The target is an FHA domain-containing protein from unclassified Acidobacteriota, and the sequence used here may be just one domain of it.

Target sequence: MTITITVTKGGPSSPLVYQLTQARTSIGRAGGGADIEIDDPQVSALHCAVGVTQDMVRLCDLDSANGTYLNGERVEAAELEHLTEFCLGSTWLVVTIVPKHFNVSENSI

The site spans several strands and their neighbouring loops, and the binder set against it is a nanobody (VHH) of 121 residues.

Starting design: QVQLVESGGGSVQAGGSLRLSCAASGVTSSISAMGWFRQAPGKQREFVAAIVLSLDETYYADSVKGRFTITRDNAKNTMYLQMDSLKPEDTAVYYCNAEARLSGGGFADYWGQGTQVTVSS

A model of the two together, with the target as the first chain:
């Protein structure tokens, strides 16, 4: 699987894209030590983490002060699917999950 | 409302070990995470290690993985950083940090005064 996290703030005007290369990737406020850094003062230093196994991508909140939100609801943990959106503070994130060797653009669109 | 005091810094030869301590006082029940940062002369402060207290989960900068270990003593509200296999590039002022929840929502960061670690080649 090729897994990416796309980070946007208030919209997709200047997204930052991160390819996940390790079994566990932390997400948090810039300067706080997380693997993916969010420029948002409402995000905890170590806010949440994304775990990758052979066939599962799982989001876990790291006891964040303001919470991790999936579909508008606070979660402690959730399995992520392709194009799932989640929110930390005022920052929106989207996960993409693409099977290996399936990088062909959609030519029918 | 949280005070942090570091201790245990000093001078050591390369390959040696030191153990830093960070004692927390004040409204310590509000602390959700604690960690260590360091700053060498003329450099920006960098992350070293952290622990999320309720989850007992630890995080380390790549430059220190396998050499440094964060631990804690909940009875004393004290966090430790065991530093083994020290290198000259570990020379810095080490700061304890705590992220604590505020009663009105949100959070604040608290910092200790820093403790010097010097590693001679």
């Amino acid at each position: 699987m090729t897994i990416t996290i796309t980070v946007t703030k208030g919209g997709p005007s200047s997204p930052l894209v991160y390819q996940l290369t390790q079994a566990r990737t932390s997400i948090g406020r810039a300067g706080g030590g997380a693997d993916i850094e969010i420029d948002d003062p409402q995000v905890s230093a170590l806010h949440c983490a994304v775990g990758v196994t052979q066939d599962m991508v799982r989001l876990c909140d790291l006891d964040s002060a303001n919470g991790t939100y999936l579909n508008g609801e606070r979660v402690e943990a959730a399995e992520l699917e392709h194009l799932t959106e989640f929110c930390l503070g005022s920052t929106w994130l989207v996960v993409t999950i693409v099977p290996k060797h399936f990088n062909v653009s959609e030519n029918s669109i | 409302q949280v005070q942090l005091v570091e201790s245990g810094g000093g001078s050591v030869q390369a390959g040696g070990s030191l153990r830093l301590s960070c004692a927390a006082s004040g409204v310590t029940s509000s602390i959700s995470a604690m960690g260590w940062f360091r700053q060498a002369p003329g450099k920006q402060r960098e992350f070293v290690a952290a622990i999320v207290l309720s989850l007992d989960e630890t995080y380390y900068a790549d430059s220190v993985k396998g050499r440094f270990t964060i631990t804690r003593d909940n009875a004393k509200n004290t966090m430790y950083l065991q530093m083994d296999s020290l290198k000259p590039e570990d020379t810095a002022v080490y700061y304890c940090n705590a992220e604590a929840r505020l009663s009105g929502g949100g959070f604040a960061d608290y910092w200790g005064q820093g403790t010097q670690v010097t590693v001679s080649s």

Numbering runs sequentially along each chain, not by an antibody scheme. The target's strands contribute Arg24, Ser26, Arg29 and Asp61 to the site, while its loops supply Gly31 to Gly33, Pro41 to Leu46 and Leu62 to Asn66. The nanobody meets this surface mainly through its CDR2 and CDR3 loops. None of these binders has been made or assayed, so all structures and outcomes are computed predictions.

The first candidate carries E99D in CDR3. The binder's Glu99 forms a salt bridge with the target's Arg29, lies against Ser44, and hydrogen-bonds to that serine and to the Ala45 backbone. The E99D variant is predicted to bind the target far worse and is dropped. It cannot be placed reliably on the target. Aspartate keeps the charge but is one methylene shorter, which suggests that the carboxylate needs glutamate's reach to meet its partners.

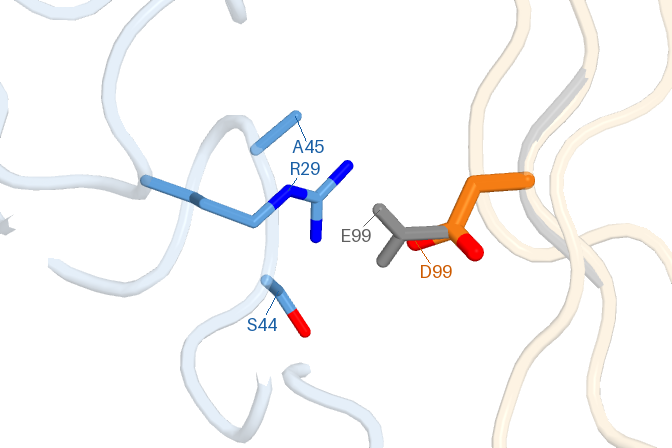
E99D laid onto the earlier design's pose, with the old side chain in gray, the new one in orange, and target residues Arg29, Ser44 and Ala45 in blue. Only one of the repeated predictions is pictured each time, with dashes for its possible hydrogen bonds; the description keeps to bonds found in a majority of the models.

S54K changes a CDR2 serine that hydrogen-bonds to the target's Asp63. For this binder, S54K is predicted to help binding, and the candidate becomes the best design so far. Lys54 rests against Asp63 in place of the hydrogen bond. A longer, positively charged side chain plausibly suits this acidic neighbour, although the model shows no salt bridge between them.

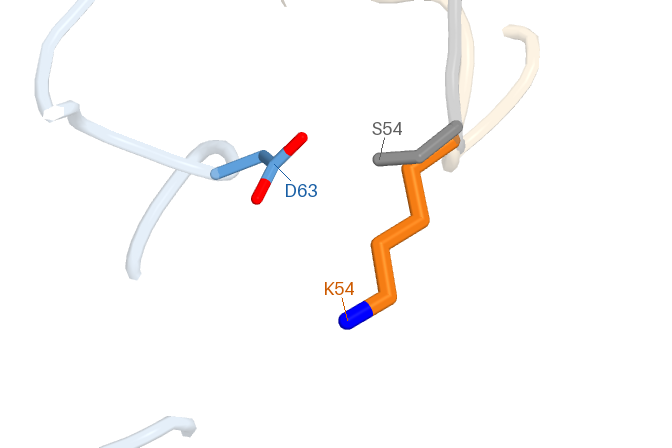
S54K beside the target's Asp63.

Y59F removes the hydroxyl from Tyr59 in CDR2, which in the Lys54 design lies against the target's Ser26, Leu46 and Leu62. The computed effect of Y59F on binding is positive, and the mutation is carried forward with S54K. Phe59 keeps those contacts and also touches the target's Arg24, while the backbone of the binder's Thr58 gains a hydrogen bond to that arginine. A purely nonpolar ring may settle more easily against the leucines and let the adjacent backbone approach.

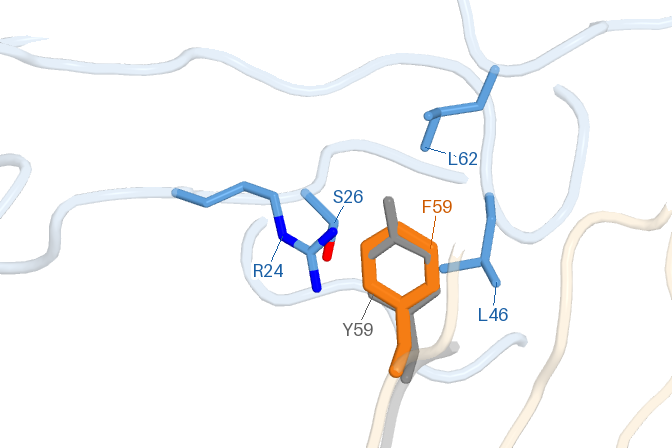
Y59F among the target's Arg24, Ser26, Leu46 and Leu62.

L55R puts arginine in place of CDR2's Leu55, which leans on the target's Leu62. Here L55R sharply lowers predicted binding, so leucine stays. No dependable bound arrangement emerges. The likely cost is trading a hydrophobic contact between leucines for a long, charged group that prefers water.

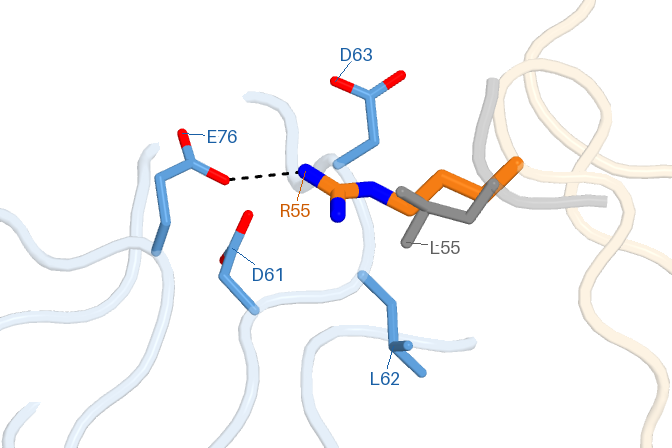
L55R near the target's Asp61, Leu62, Asp63 and Glu76.

F59L replaces the binder's ring that covers the target's Arg24, Ser26, Leu46 and Leu62 with a branched aliphatic side chain. The F59L variant's predicted affinity sinks far below that of the best design so far. Its position on the target is uncertain. Hydrophobicity alone seems insufficient here, perhaps because leucine lacks the broad, flat face that spans this patch.

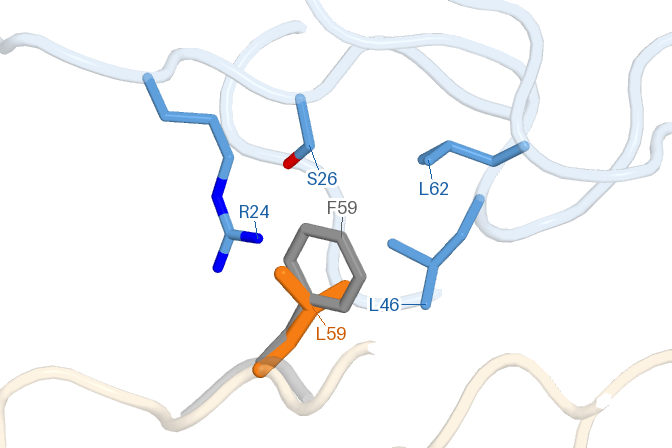
F59L laid onto the earlier design's pose, with target residues Arg24, Ser26, Leu46 and Leu62.

L55A trims the binder's Leu55, the partner of the target's Leu62, to a methyl group. The L55A change is predicted to hurt binding severely and is set aside. The complex cannot be modelled with confidence. Since alanine adds neither charge nor bulk, the loss of leucine's nonpolar surface appears to be damaging in itself.

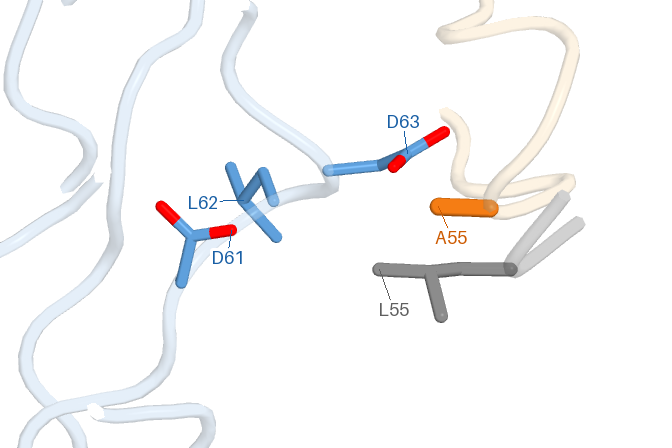
L55A beside the target's Asp61, Leu62 and Asp63.

E99R reverses the charge of the binder's Glu99, which engages the target's Arg29, Ser44 and Ala45. This variant is expected to bind the target much worse and is discarded. It yields no trustworthy bound structure. Arginine would remove the salt bridge and bring a bulky positive group toward Arg29, so repulsion and crowding are both plausible.

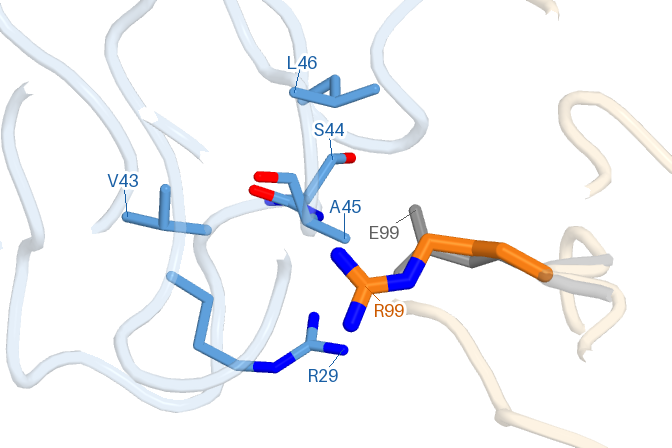
E99R laid onto the earlier design's pose, with target residues Arg29 and Val43 to Leu46.

E99H puts an imidazole ring where the binder's carboxylate pairs with the target's Arg29 and hydrogen-bonds to Ser44 and the Ala45 backbone. For this binder, E99H greatly hinders predicted binding, and Glu99 remains. The variant finds no convincing placement. Histidine can form hydrogen bonds but offers no negative charge. Taken with aspartate and arginine, it suggests that the position needs glutamate's charge and length together.

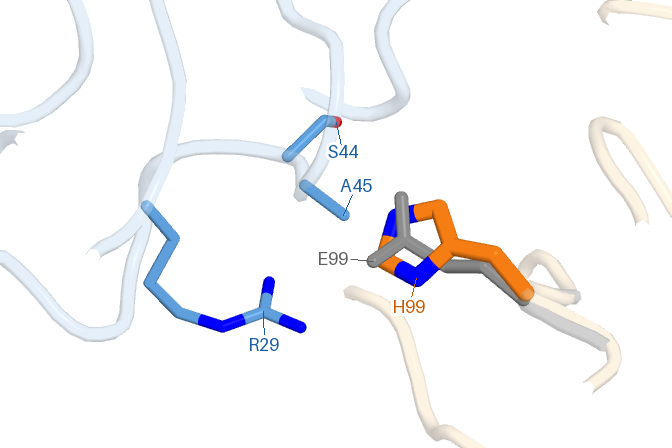
E99H laid onto the earlier design's pose, with target residues Arg29, Ser44 and Ala45.

L55V gives the binder a shorter hydrophobic side chain where Leu55 meets the target's Leu62. The modelled effect of L55V on binding is strongly negative, and it is not kept. Val55 only grazes Leu62. Valine branches close to the backbone and apparently cannot cross the distance that leucine does.

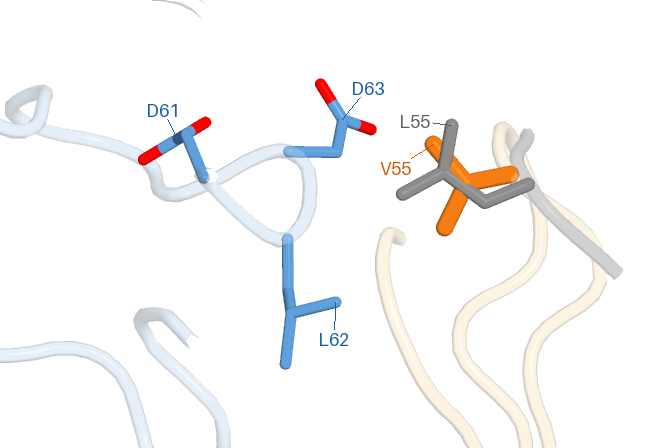
L55V beside the target's Asp61, Leu62 and Asp63.

F107P alters CDR3, where Phe107 lies across the target's Arg29, Gln42, Val43, Ser44 and Ala65. Here F107P raises predicted binding, and it joins S54K and Y59F in the best design so far. Pro107 retains Gln42, Ser44 and Ala65 as neighbours but gives up Arg29 and Val43. This smaller footprint does not explain the gain. Proline restricts the backbone, so it may hold the loop in a shape that fits the site.

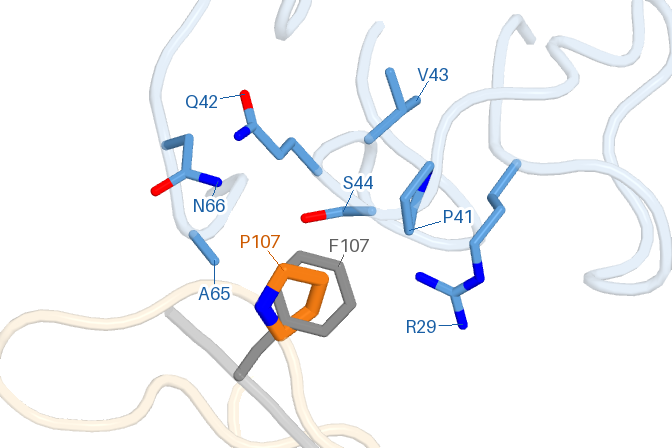
F107P with the target's Arg29, Pro41 to Ser44, Ala65 and Asn66.

F59M introduces a flexible thioether chain where the binder's Phe59 contacts the target's Arg24, Ser26, Leu46 and Leu62. The F59M variant's computed affinity falls far below that of the best design so far. Met59 touches only Leu46, and the binder's Thr58 loses its backbone hydrogen bond to Arg24. The ring thus seems both to cover the patch and to support the backbone next door.

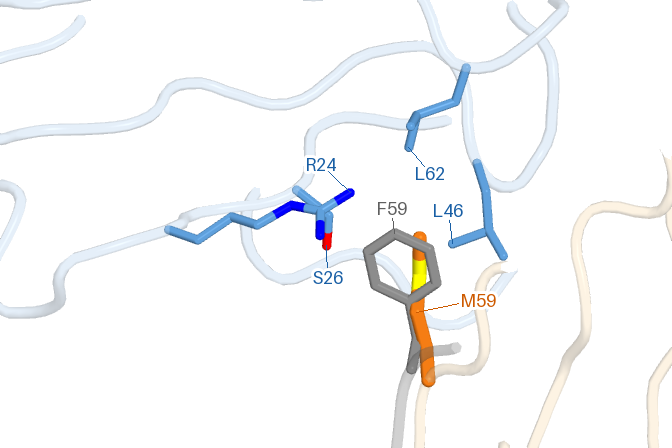
F59M among the target's Arg24, Ser26, Leu46 and Leu62.

F59H exchanges the same phenyl ring, seated on the target's Arg24, Ser26, Leu46 and Leu62, for an imidazole. The F59H change hurts predicted binding, so Phe59 stays. His59 keeps only the Leu46 contact, and the bond from the binder's Thr58 to Arg24 again disappears. Histidine is probably too small and polar for the patch, though its flat ring may explain why it costs less than leucine or methionine.

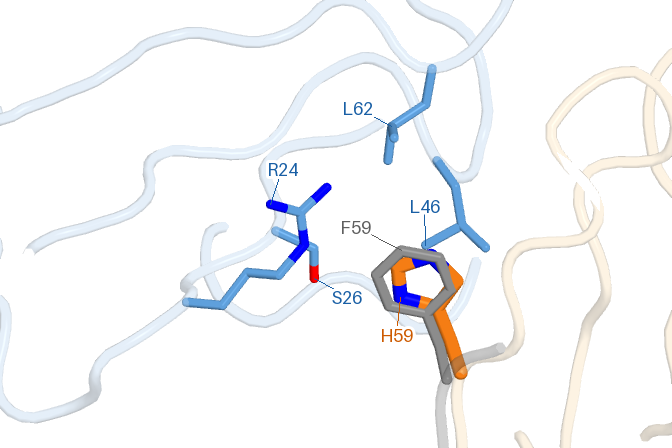
F59H among the target's Arg24, Ser26, Leu46 and Leu62.

S32Y enlarges a CDR1 serine that makes only glancing contact with the target's Asp63. The S32Y variant is predicted to bind the target worse and is dropped. Tyr32 hydrogen-bonds to the target's Ser44 and presses against it and Ala65, but the binder's Thr58 loses its bond to the target's Arg24. The large ring may shift the nanobody, gaining local contacts at the expense of the fit elsewhere.

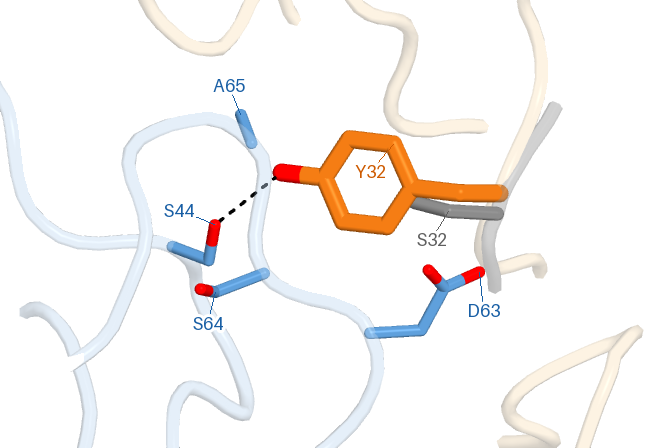
S32Y near the target's Ser44, Asp63, Ser64 and Ala65.

G106N adds a side chain to CDR3's Gly106, which just brushes the target's Ala65 and Asn66. For this binder, G106N is about neutral for predicted binding, and glycine is retained. Asn106 reaches the target's Pro41 and Gln42, while the binder's Pro107 loses contact with the target's Ser44. The gain and the loss may roughly cancel.

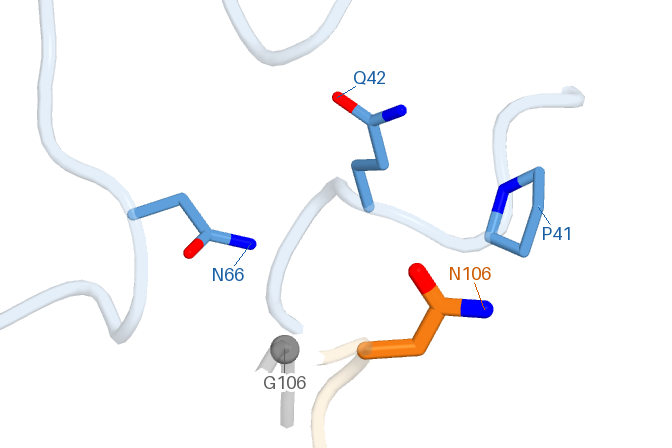
G106N near the target's Pro41, Gln42 and Asn66.

P107G removes the binder's proline ring, which sits against the target's Gln42, Ser44 and Ala65. The predicted effect of P107G on binding is negative, and proline stays. Gly107 scarcely reaches Ala65, and the binder's Arg101 now lies near the like-charged Arg74 of the target. Lost packing and a looser loop could both contribute, consistent with a shaping role for proline.

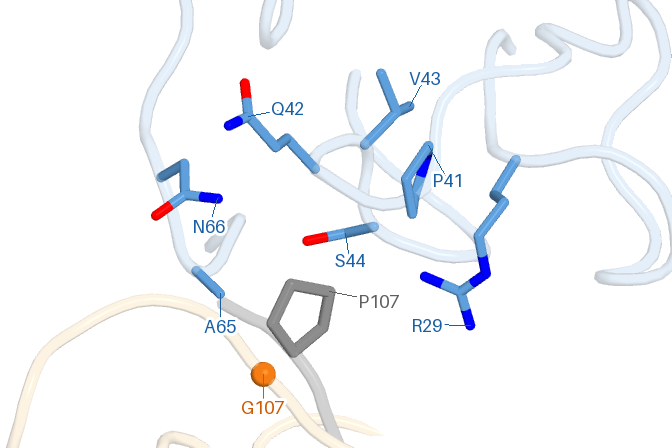
P107G with the target's Arg29, Pro41 to Ser44, Ala65 and Asn66.

V52M lengthens CDR2's Val52, which at this stage contacts the target's Leu62. Here V52M lowers modelled binding and is not adopted. Met52 touches the target's Leu46 as well as Leu62, so the contacts alone do not account for the decline. A longer, flexible chain may be costly to immobilize, or may crowd the other binder residues gathered around these leucines.

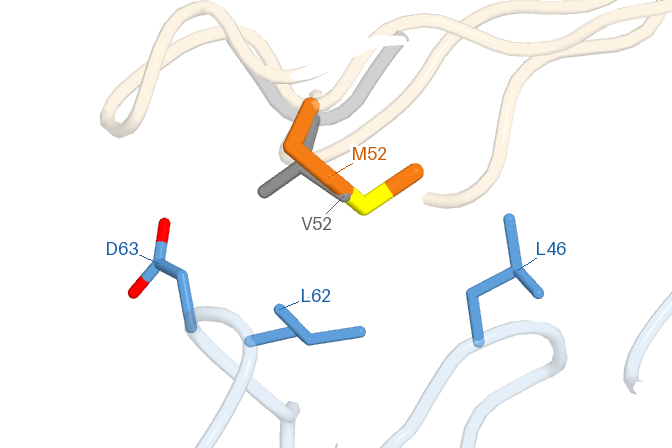
V52M beside the target's Leu46, Leu62 and Asp63.

R101N changes CDR3's Arg101, which forms a salt bridge with the target's Asp63, hydrogen-bonds to the backbone of Asp63 and Ser64, and rests on Ala65. The R101N variant's affinity is expected to stay about level with that of the best design so far, which keeps its arginine. Asn101 preserves the Asp63 backbone bond and the Ala65 contact. The salt bridge and the Ser64 bond seem to add little net benefit, perhaps because water competes well for these groups.

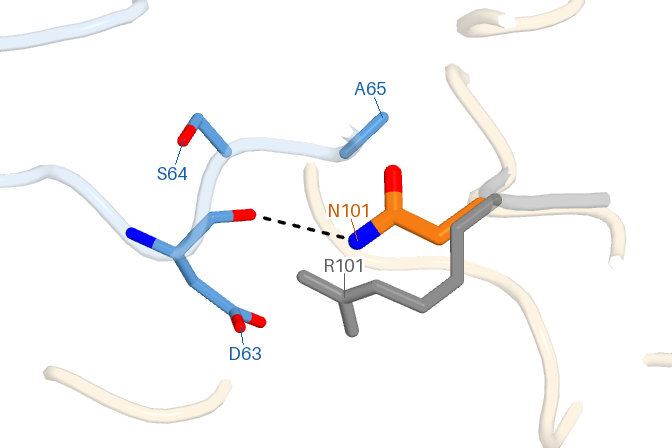
R101N beside the target's Asp63, Ser64 and Ala65.

F59E places a carboxylate where the binder's Phe59 lies over the target's Arg24, Ser26, Leu46 and Leu62. The F59E change is computed to hurt binding and is left behind. Glu59 forms a salt bridge with Arg24, hydrogen-bonds to Ser26 and still touches Leu46, but it leaves Leu62 and approaches the target's negatively charged Asp35. Elsewhere in the binder, Phe47 takes over from Phe37 against the target's Gly32, Glu57 gains contact with Leu62, Thr58 loses its bond to Arg24, and Pro107 parts from the target's Ser44. The new polar bonds probably repay only part of the cost of repulsion and lost ring packing.

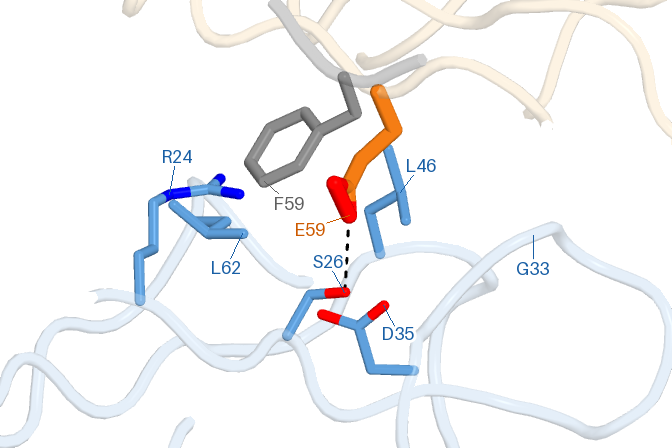
F59E among the target's Arg24, Ser26, Gly33, Asp35, Leu46 and Leu62.

V52Y puts an aromatic ring where the binder's Val52 touches the target's Leu62. The V52Y variant is predicted to bind the target far worse and is rejected. No reliable bound orientation is found. Together with the milder loss from methionine, this suggests a confined space that tolerates added bulk poorly.

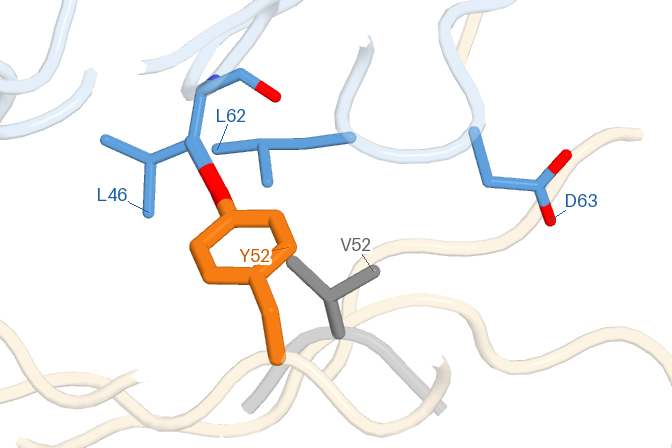
V52Y beside the target's Leu46, Leu62 and Asp63.

The best design overall combines S54K, Y59F and F107P. It is predicted to bind far better than the starting nanobody, and its interface is modelled with confidence.

Final design: QVQLVESGGGSVQAGGSLRLSCAASGVTSSISAMGWFRQAPGKQREFVAAIVLKLDETFYADSVKGRFTITRDNAKNTMYLQMDSLKPEDTAVYYCNAEARLSGGGPADYWGQGTQVTVSS

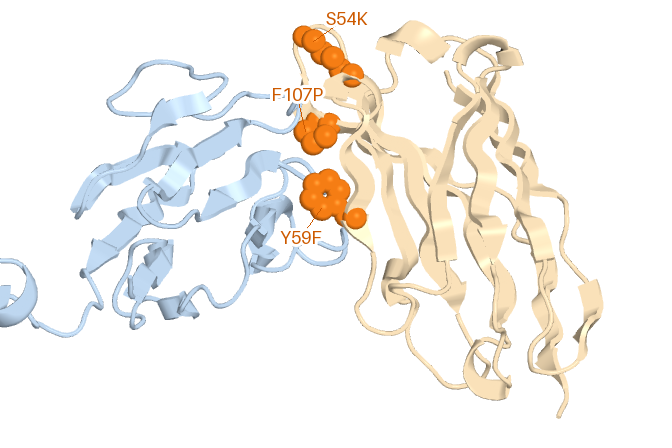
The whole final complex, with the target in pale blue, the binder in pale orange, and the side chains changed by S54K, Y59F and F107P as orange spheres.

Against this target, the predictions favor closely fitted nonpolar side chains in CDR2, facing the target's Leu46 and Leu62. Among the residues tried, that means a compact valine at binder position 52, the full reach of leucine at 55, and phenylalanine at 59. Beside this cluster, lysine is preferred to serine at 54, next to the target's Asp63. The binder's Glu57 and the backbone of Thr58 hold the target's Arg24, and framework residues Phe37 and Phe47 cover the target's Gly32 and Gly33, although no mutation probes these binder positions directly.

In CDR3, the predictions favor glutamate at 99, with the charge and length to engage the target's Arg29, Ser44 and Ala45, and proline at 107. The binder's Asp109, never varied, also pairs with Arg29. Positions 101 and 106 each accept asparagine with little predicted change. The changes to avoid are shortening the acid or altering the charge at 99, shrinking or charging 55, enlarging 52, giving up the phenyl ring at 59, and placing tyrosine at 32 or glycine at 107. An added contact is not enough to improve predicted binding, especially when an existing one is lost in exchange.